Biochemist: The target is a phosphate ABC transporter substrate-binding protein from Gammaproteobacteria, and the starting design is a 77-residue minibinder.

Target: MNTLKLTSCMAPNTDKFVKSLAEYLANRLNIQIEACLDISWQEREEGFDAGDIDICWICGLPYIWKVDKPISQVELLATPVLKGKRYRNTAVYYSDVVVHMDSPIRNFADLEGKRWSYNEPLSHSGTYVVRDHLAKMGKDYRYFGKVVESGAHQNSIKMILDKQIDASAIDSWVLELELKKHPELASKLRIIDTLGPSSFPPWMISKHVPVEFRRRIKHLLVEMHHDPVGRSILDKVEISHFAATEDKDYDPIRKMAQSAEKIEWAEI

Starting design: GIKMTDEEREILEMFLEQLEKFGITLDEEDLENFTDENGWIDLKLLFAYYKFYYDNFADEDQDVDFFNWALEKYGEQ

The predicted pose of the binder on its target:
Amino acid sequence: MNTLKLTSCMAPNTDKFVKSLAEYLANRLNIQIEACLDISWQEREEGFDAGDIDICWICGLPYIWKVDKPISQVELLATPVLKGKRYRNTAVYYSDVVVHMDSPIRNFADLEGKRWSYNEPLSHSGTYVVRDHLAKMGKDYRYFGKVVESGAHQNSIKMILDKQIDASAIDSWVLELELKKHPELASKLRIIDTLGPSSFPPWMISKHVPVEFRRRIKHLLVEMHHDPVGRSILDKVEISHFAATEDKDYDPIRKMAQSAEKIEWAEI
Amino acid sequence: GIKMTDEEREILEMFLEQLEKFGITLDEEDLENFTDENGWIDLKLLFAYYKFYYDNFADEDQDVDFFNWALEKYGEQ
């Protein structure tokens, strides 16, 4: 095997990291690894499901849907662990509920009747964790006065800044990266609630890849932070290391998805 | 390079040392996000950002006295 294909269904502000990871692995495995990022996220996920793409970084919801089939063609590689004390050196993240700094909204209860955005309908961090939270309140999407699909967490942030919507749940890692890159935004935004913790999106591999390569790739990922080149790549996106997570680590996602699917959400 | 006065460098070094105690390390590329358009360090921006960070992301056991000192030093400029 001389060539592998790798893709990501994560936010576009991580594309440089994904390309760097592909190059890092290619160099250490002495093979070619193509980063397939010039196609839609739907095409990326479909290519991975079909076995045309070998490695995929994917949200916890698609993960559980792929592995909970009677016969799974994919397996867990490793999961990033974020830098920051809030994550307590575990492979989790949060969904931070963000409003404009000038907003009178102080907590989730104040959002009844307000304008809400979500990045996409099948996002855990932007949608399913919110559906789970609403279900626990005995509510559905009608709790909000308006619900708008923004297409990306960064678009939701812009809509809040432009006062086009009142609030959104933002992937905590995406928010931290955006704020680090554009620190002036810290004075324009406020976090009023935090949902989670949720299991962090894992890297997966197709079982069509020979087992020896799957094992070597997992080892390279888990050891990456011990390698100065690897550590430099991880530091750019505030990742501490890759953890050798197991399927049971995604049981919180399973429970939230079950709860979320019991309530209605806005039609796409 | 990032441009700064000797006083700004001393204050930045003290601040970075405190961040390391909390497990946060900033390299030169990171610090470039906290510069004005002429390349001068913007310590007020840096401190406001990390106040936001500690108010929202840090462990509840974090000591905030350092950030209050930094904001008092630079929040009036």

How does it sit?

Structural biologist: Every structure and binding outcome here is computed, not measured. The binder's second helix supplies polar contacts: E29 and D30 form salt bridges with the target's K236 and K180, and N33 hydrogen-bonds to the K180 backbone. The binder's F34, and L45, Y49, F52, N56 and F57 on its third helix, cover a patch that includes the target's L179, P183, A186 and I191. In the following loop, the binder's D59 pairs with the target's R88.

Biochemist: What does D30E do in the second helix?

Structural biologist: Predicted affinity is essentially unchanged, so D30 stays. Glutamate keeps the packing and salt bridge with the target's K180. It also approaches the like-charged E238, which may offset a new contact between the binder's F57 and the target's L179.

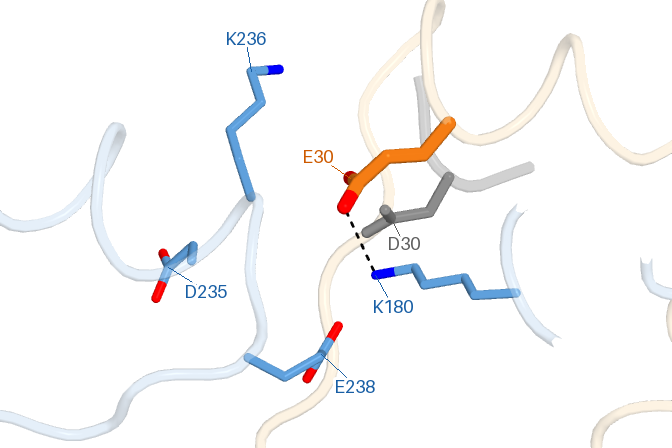
D30E with the target's K180, D235, K236 and E238; close-ups show the old side chain in gray, the new in orange and target residues in blue. The close-ups each come from a single predicted structure, whose polar contacts are dashed; the text follows the consensus of the predictions, so the two can differ.

Biochemist: And F52M/D59F, in the third helix and the loop after it?

Structural biologist: That variant is expected to be a weaker binder and is set aside. F52 rests against the target's L179, A186 and I191, while D59 pairs with R88. Losing either the ring or the charge could matter, but the variant has no reliable placement to examine.

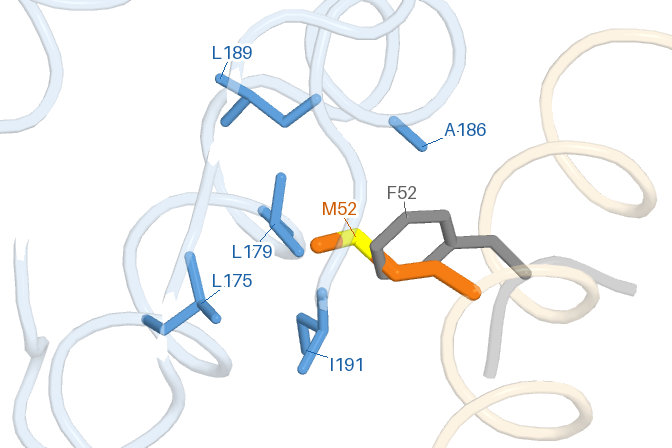
F52M with the target's L175, L179, A186, L189 and I191.

Biochemist: What about N33E/Y49V, in the second and third helices?

Structural biologist: Predicted affinity is lower, so we keep the starting design. The new binding geometry is uncertain. Glutamate cannot donate the hydrogen bond that N33 gives the target's K180 backbone, and valine is probably too short to span L179, K180 and P183 as Y49 does. Either could be responsible.

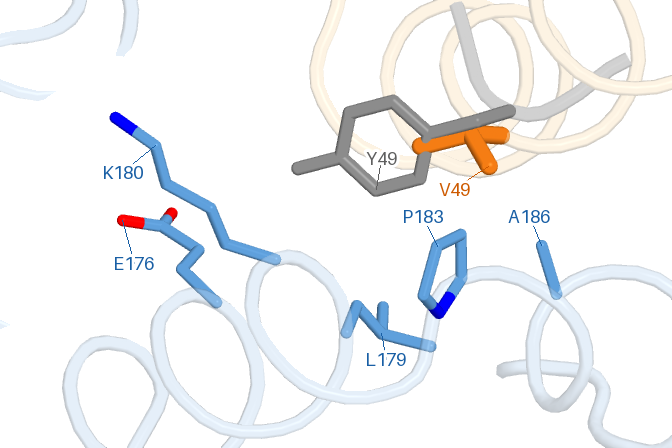
Y49V with the target's E176, L179, K180, P183 and A186.

Biochemist: What happens with V64P in the fourth helix?

Structural biologist: It is expected to be a stronger binder and becomes the working design. Neither valine nor proline makes steady contact with the target. Elsewhere, the binder's N33 and F57 pick up the target's P183 and L175, respectively, while F52 loses I191. Proline may adjust the binder's shape, but the contacts offer no direct explanation.

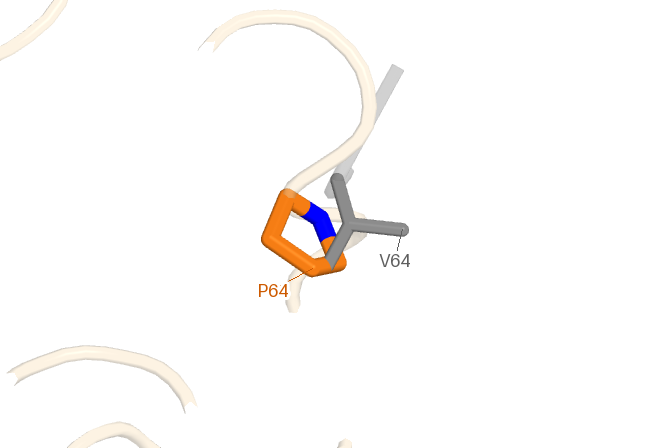
V64P, with no target residue close enough to draw.

Biochemist: How does L26Y/F34K fare, in the first loop and second helix?

Structural biologist: Predicted affinity is much higher, and both changes carry forward. L26 only grazes the target's K180, and Y26 has no lasting contact. K34 still lies against P183 and hydrogen-bonds to the K180 backbone, a bond N33 loses. The binder's T25 backbone also bonds to K180, D59 pairs with K85, and F52 regains I191, although F57 leaves L175 and E176. The new polar contacts may help, but neither change can take sole credit.

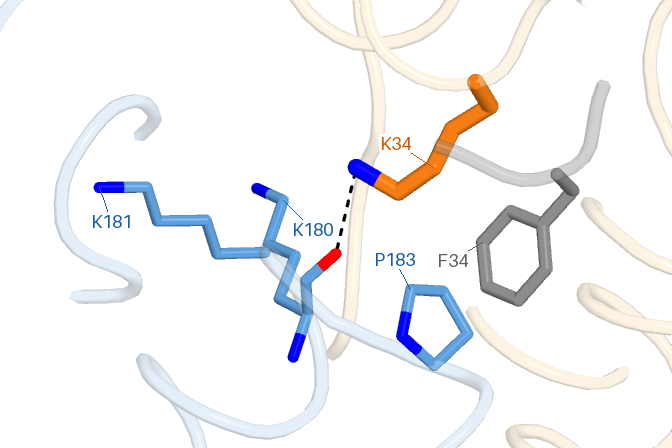
F34K with the target's K180, K181 and P183.

Biochemist: And K21E in the first helix, together with D59L?

Structural biologist: This is expected to be a much weaker binder, so the working design stands. E21 forms a salt bridge with the target's K85, which K21 only brushes, but L59 gives up its own bridge to that lysine. Despite added contacts with the target's E238 and I191, an acid at 21 apparently cannot substitute for one at 59, though the changes are not separated.

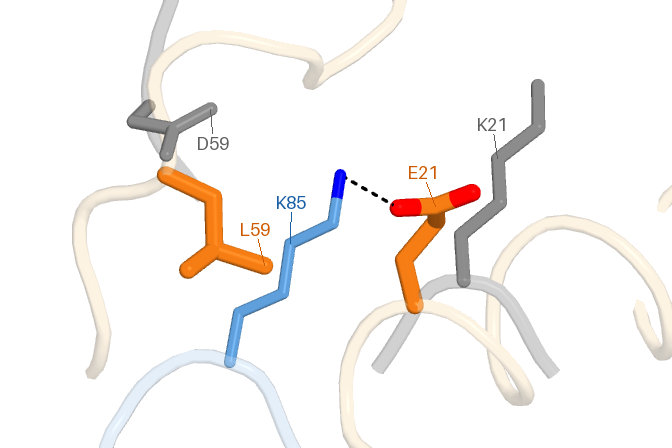
K21E/D59L with the target's K85.

Biochemist: What does K34G do on its own?

Structural biologist: Predicted affinity is far lower, and K34 stays. Glycine loses both the hydrogen bond to the target's K180 and the packing on P183, and the binder's Y49 also comes off P183. That suggests position 34 needs a substantial side chain. Glycine may loosen the helix too.

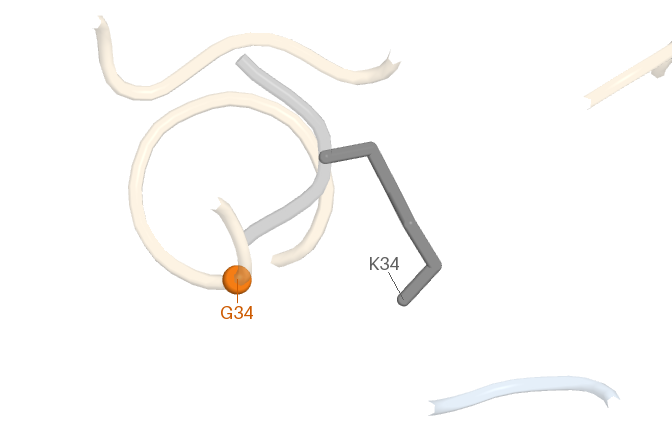
K34G, with the old binder laid onto the new pose and no target residue close enough to draw.

Biochemist: What about I24E in the first loop with F57R in the third helix?

Structural biologist: The pair is expected to make a much weaker binder and is dropped. In the working design, I24 skims the target's E238 and F57 leans on R86. Each change could put like charges together, but without a dependable pose that remains a guess.

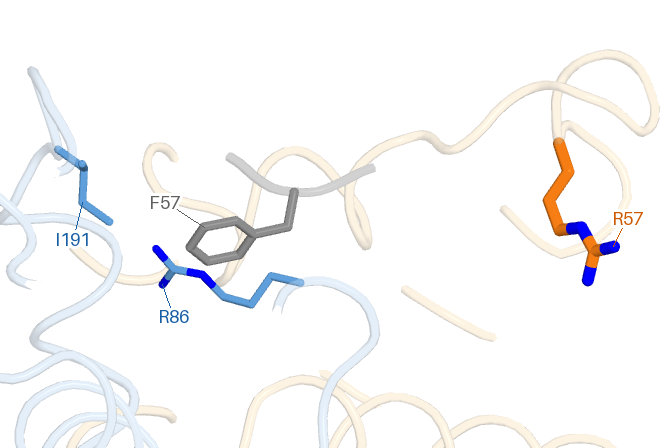
F57R with the target's R86 and I191, the variant laid onto the earlier design's pose.

Biochemist: And F67Y in the fourth helix?

Structural biologist: Predicted affinity is higher, making this the working design. Neither ring consistently touches the target. The binder's T25 now packs against the target's K83, but how an added hydroxyl at 67 would cause that is unclear.

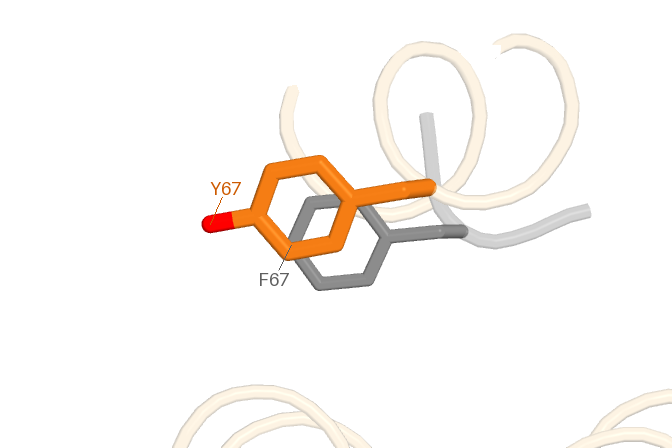
F67Y, with no target residue close enough to draw.

Biochemist: How does D30E do alongside Q62Y, in the loop before that helix?

Structural biologist: That variant is expected to be a weaker binder, and neither change is kept. E30 retains the bridge to the target's K180 but loses the packing, while Y62 settles against K85, which Q62 hardly reaches. Other binder tyrosines gain contacts, yet F22 loses its backbone hydrogen bond with K85, T25 leaves K83, and E29 loses its bridge to K236. D30E alone was neutral, which casts suspicion on Q62Y, although that was in a different background.

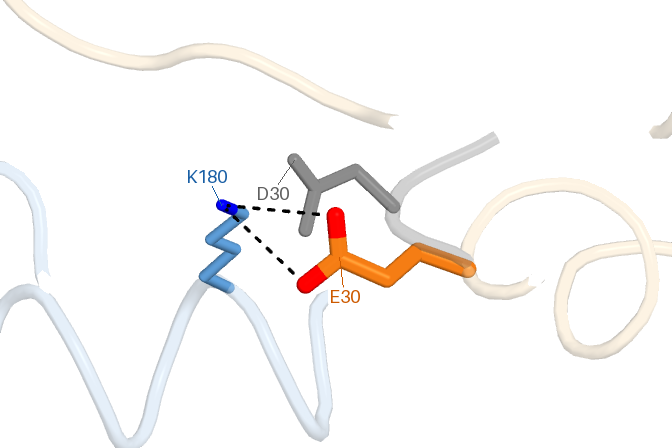
D30E with the target's K180.

Biochemist: What about K21D/D59Q?

Structural biologist: Predicted affinity is much lower, so the working design is unchanged. D21, like K21, is only in passing contact with the target's K85. Neutral Q59 loses the salt bridge and merely brushes K85 and R88. The binder's K34 regains a hydrogen bond to K180, but T25 leaves K83. Losing the acid at 59 is again a plausible cause, though position 21 also changes.

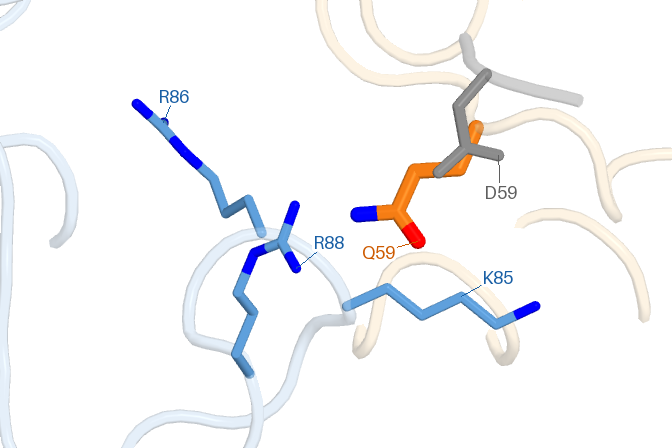
D59Q with the target's K85, R86 and R88.

Biochemist: And I24D/K34F?

Structural biologist: It is expected to be a stronger binder and takes over as the working design. Where I24 has only a glancing contact with the target's E238, D24 packs against it and forms a salt bridge with K180, which may outweigh having like charges close together. The restored F34 covers P183, as K34 does. The binder's Y26 now rests on K180, while T25 loses its packing on K83. The two changes' contributions cannot be separated.

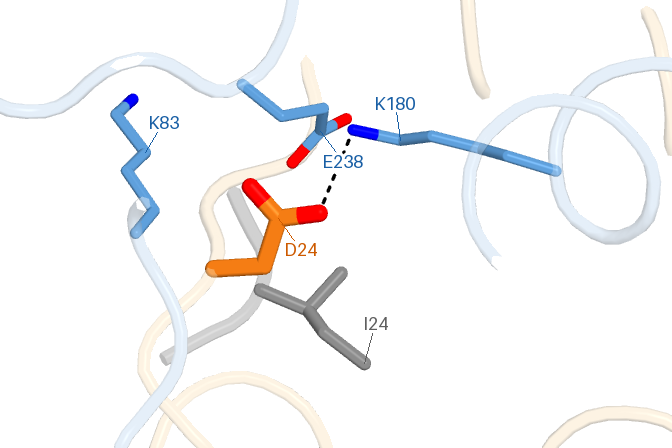
I24D with the target's K83, K180 and E238.

Biochemist: What does D61S do in the loop after the third helix?

Structural biologist: Predicted affinity is about the same, and D61 stays. Serine gives up a salt bridge with the target's K85 and scarcely reaches it. That bridge seems dispensable, perhaps because the binder's D59 already pairs with the same lysine.

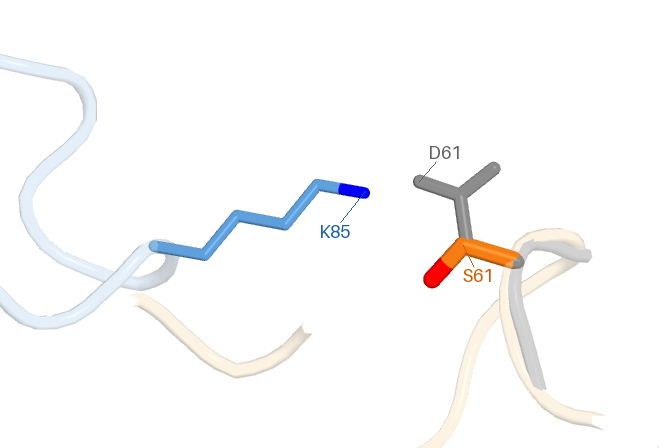
D61S with the target's K85.

Biochemist: And F34P?

Structural biologist: It is expected to be a far weaker binder, so F34 remains. Proline loses the packing on the target's P183 and may distort the second helix. Like glycine, it lacks the reach of phenylalanine or lysine.

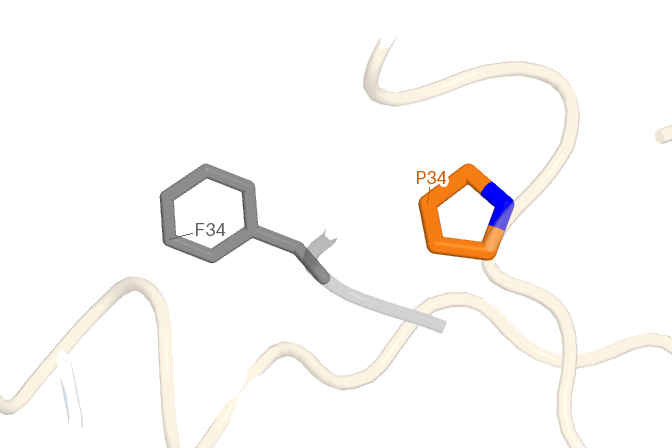
F34P, with the old binder laid onto the new pose and no target residue close enough to draw.

Biochemist: Which design comes out best overall?

Structural biologist: The one carrying I24D/L26Y/V64P/F67Y, with position 34 back to phenylalanine. Its interface is confidently modelled, and its predicted affinity is much higher than the starting design's.

Final design: GIKMTDEEREILEMFLEQLEKFGDTYDEEDLENFTDENGWIDLKLLFAYYKFYYDNFADEDQDPDFYNWALEKYGEQ

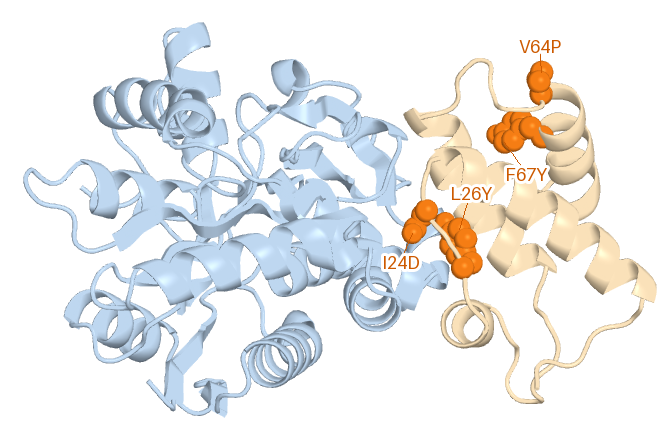
The whole final complex, with the target in pale blue, the binder in pale orange and side chains that differ from the start as orange spheres.

Biochemist: So what does this target want from a binder?

Structural biologist: The predictions favor nonpolar packing bordered by acids that meet the target's lysines. The binder's F34, L45, Y49 and F52 cover the patch formed by the target's L179, P183, A186 and I191, with F57 against R86. Position 34 has the clearest evidence: it suits a side chain large enough to reach P183, such as phenylalanine or lysine.

Around that patch, the binder's D24 and D30 pair with the target's K180, D27 and E29 with K236, and D59 with K85, while N33 hydrogen-bonds to the K180 backbone. Glutamate can serve at 30, and the charge at 61 looks optional. Proline at 64 and tyrosine at 67 are favored without steady target contact.

The predictions argue against glycine or proline at 34. They also discourage removing the acid at 59 or the rings at 49, 52 and 57, though each of those changes appears only alongside another.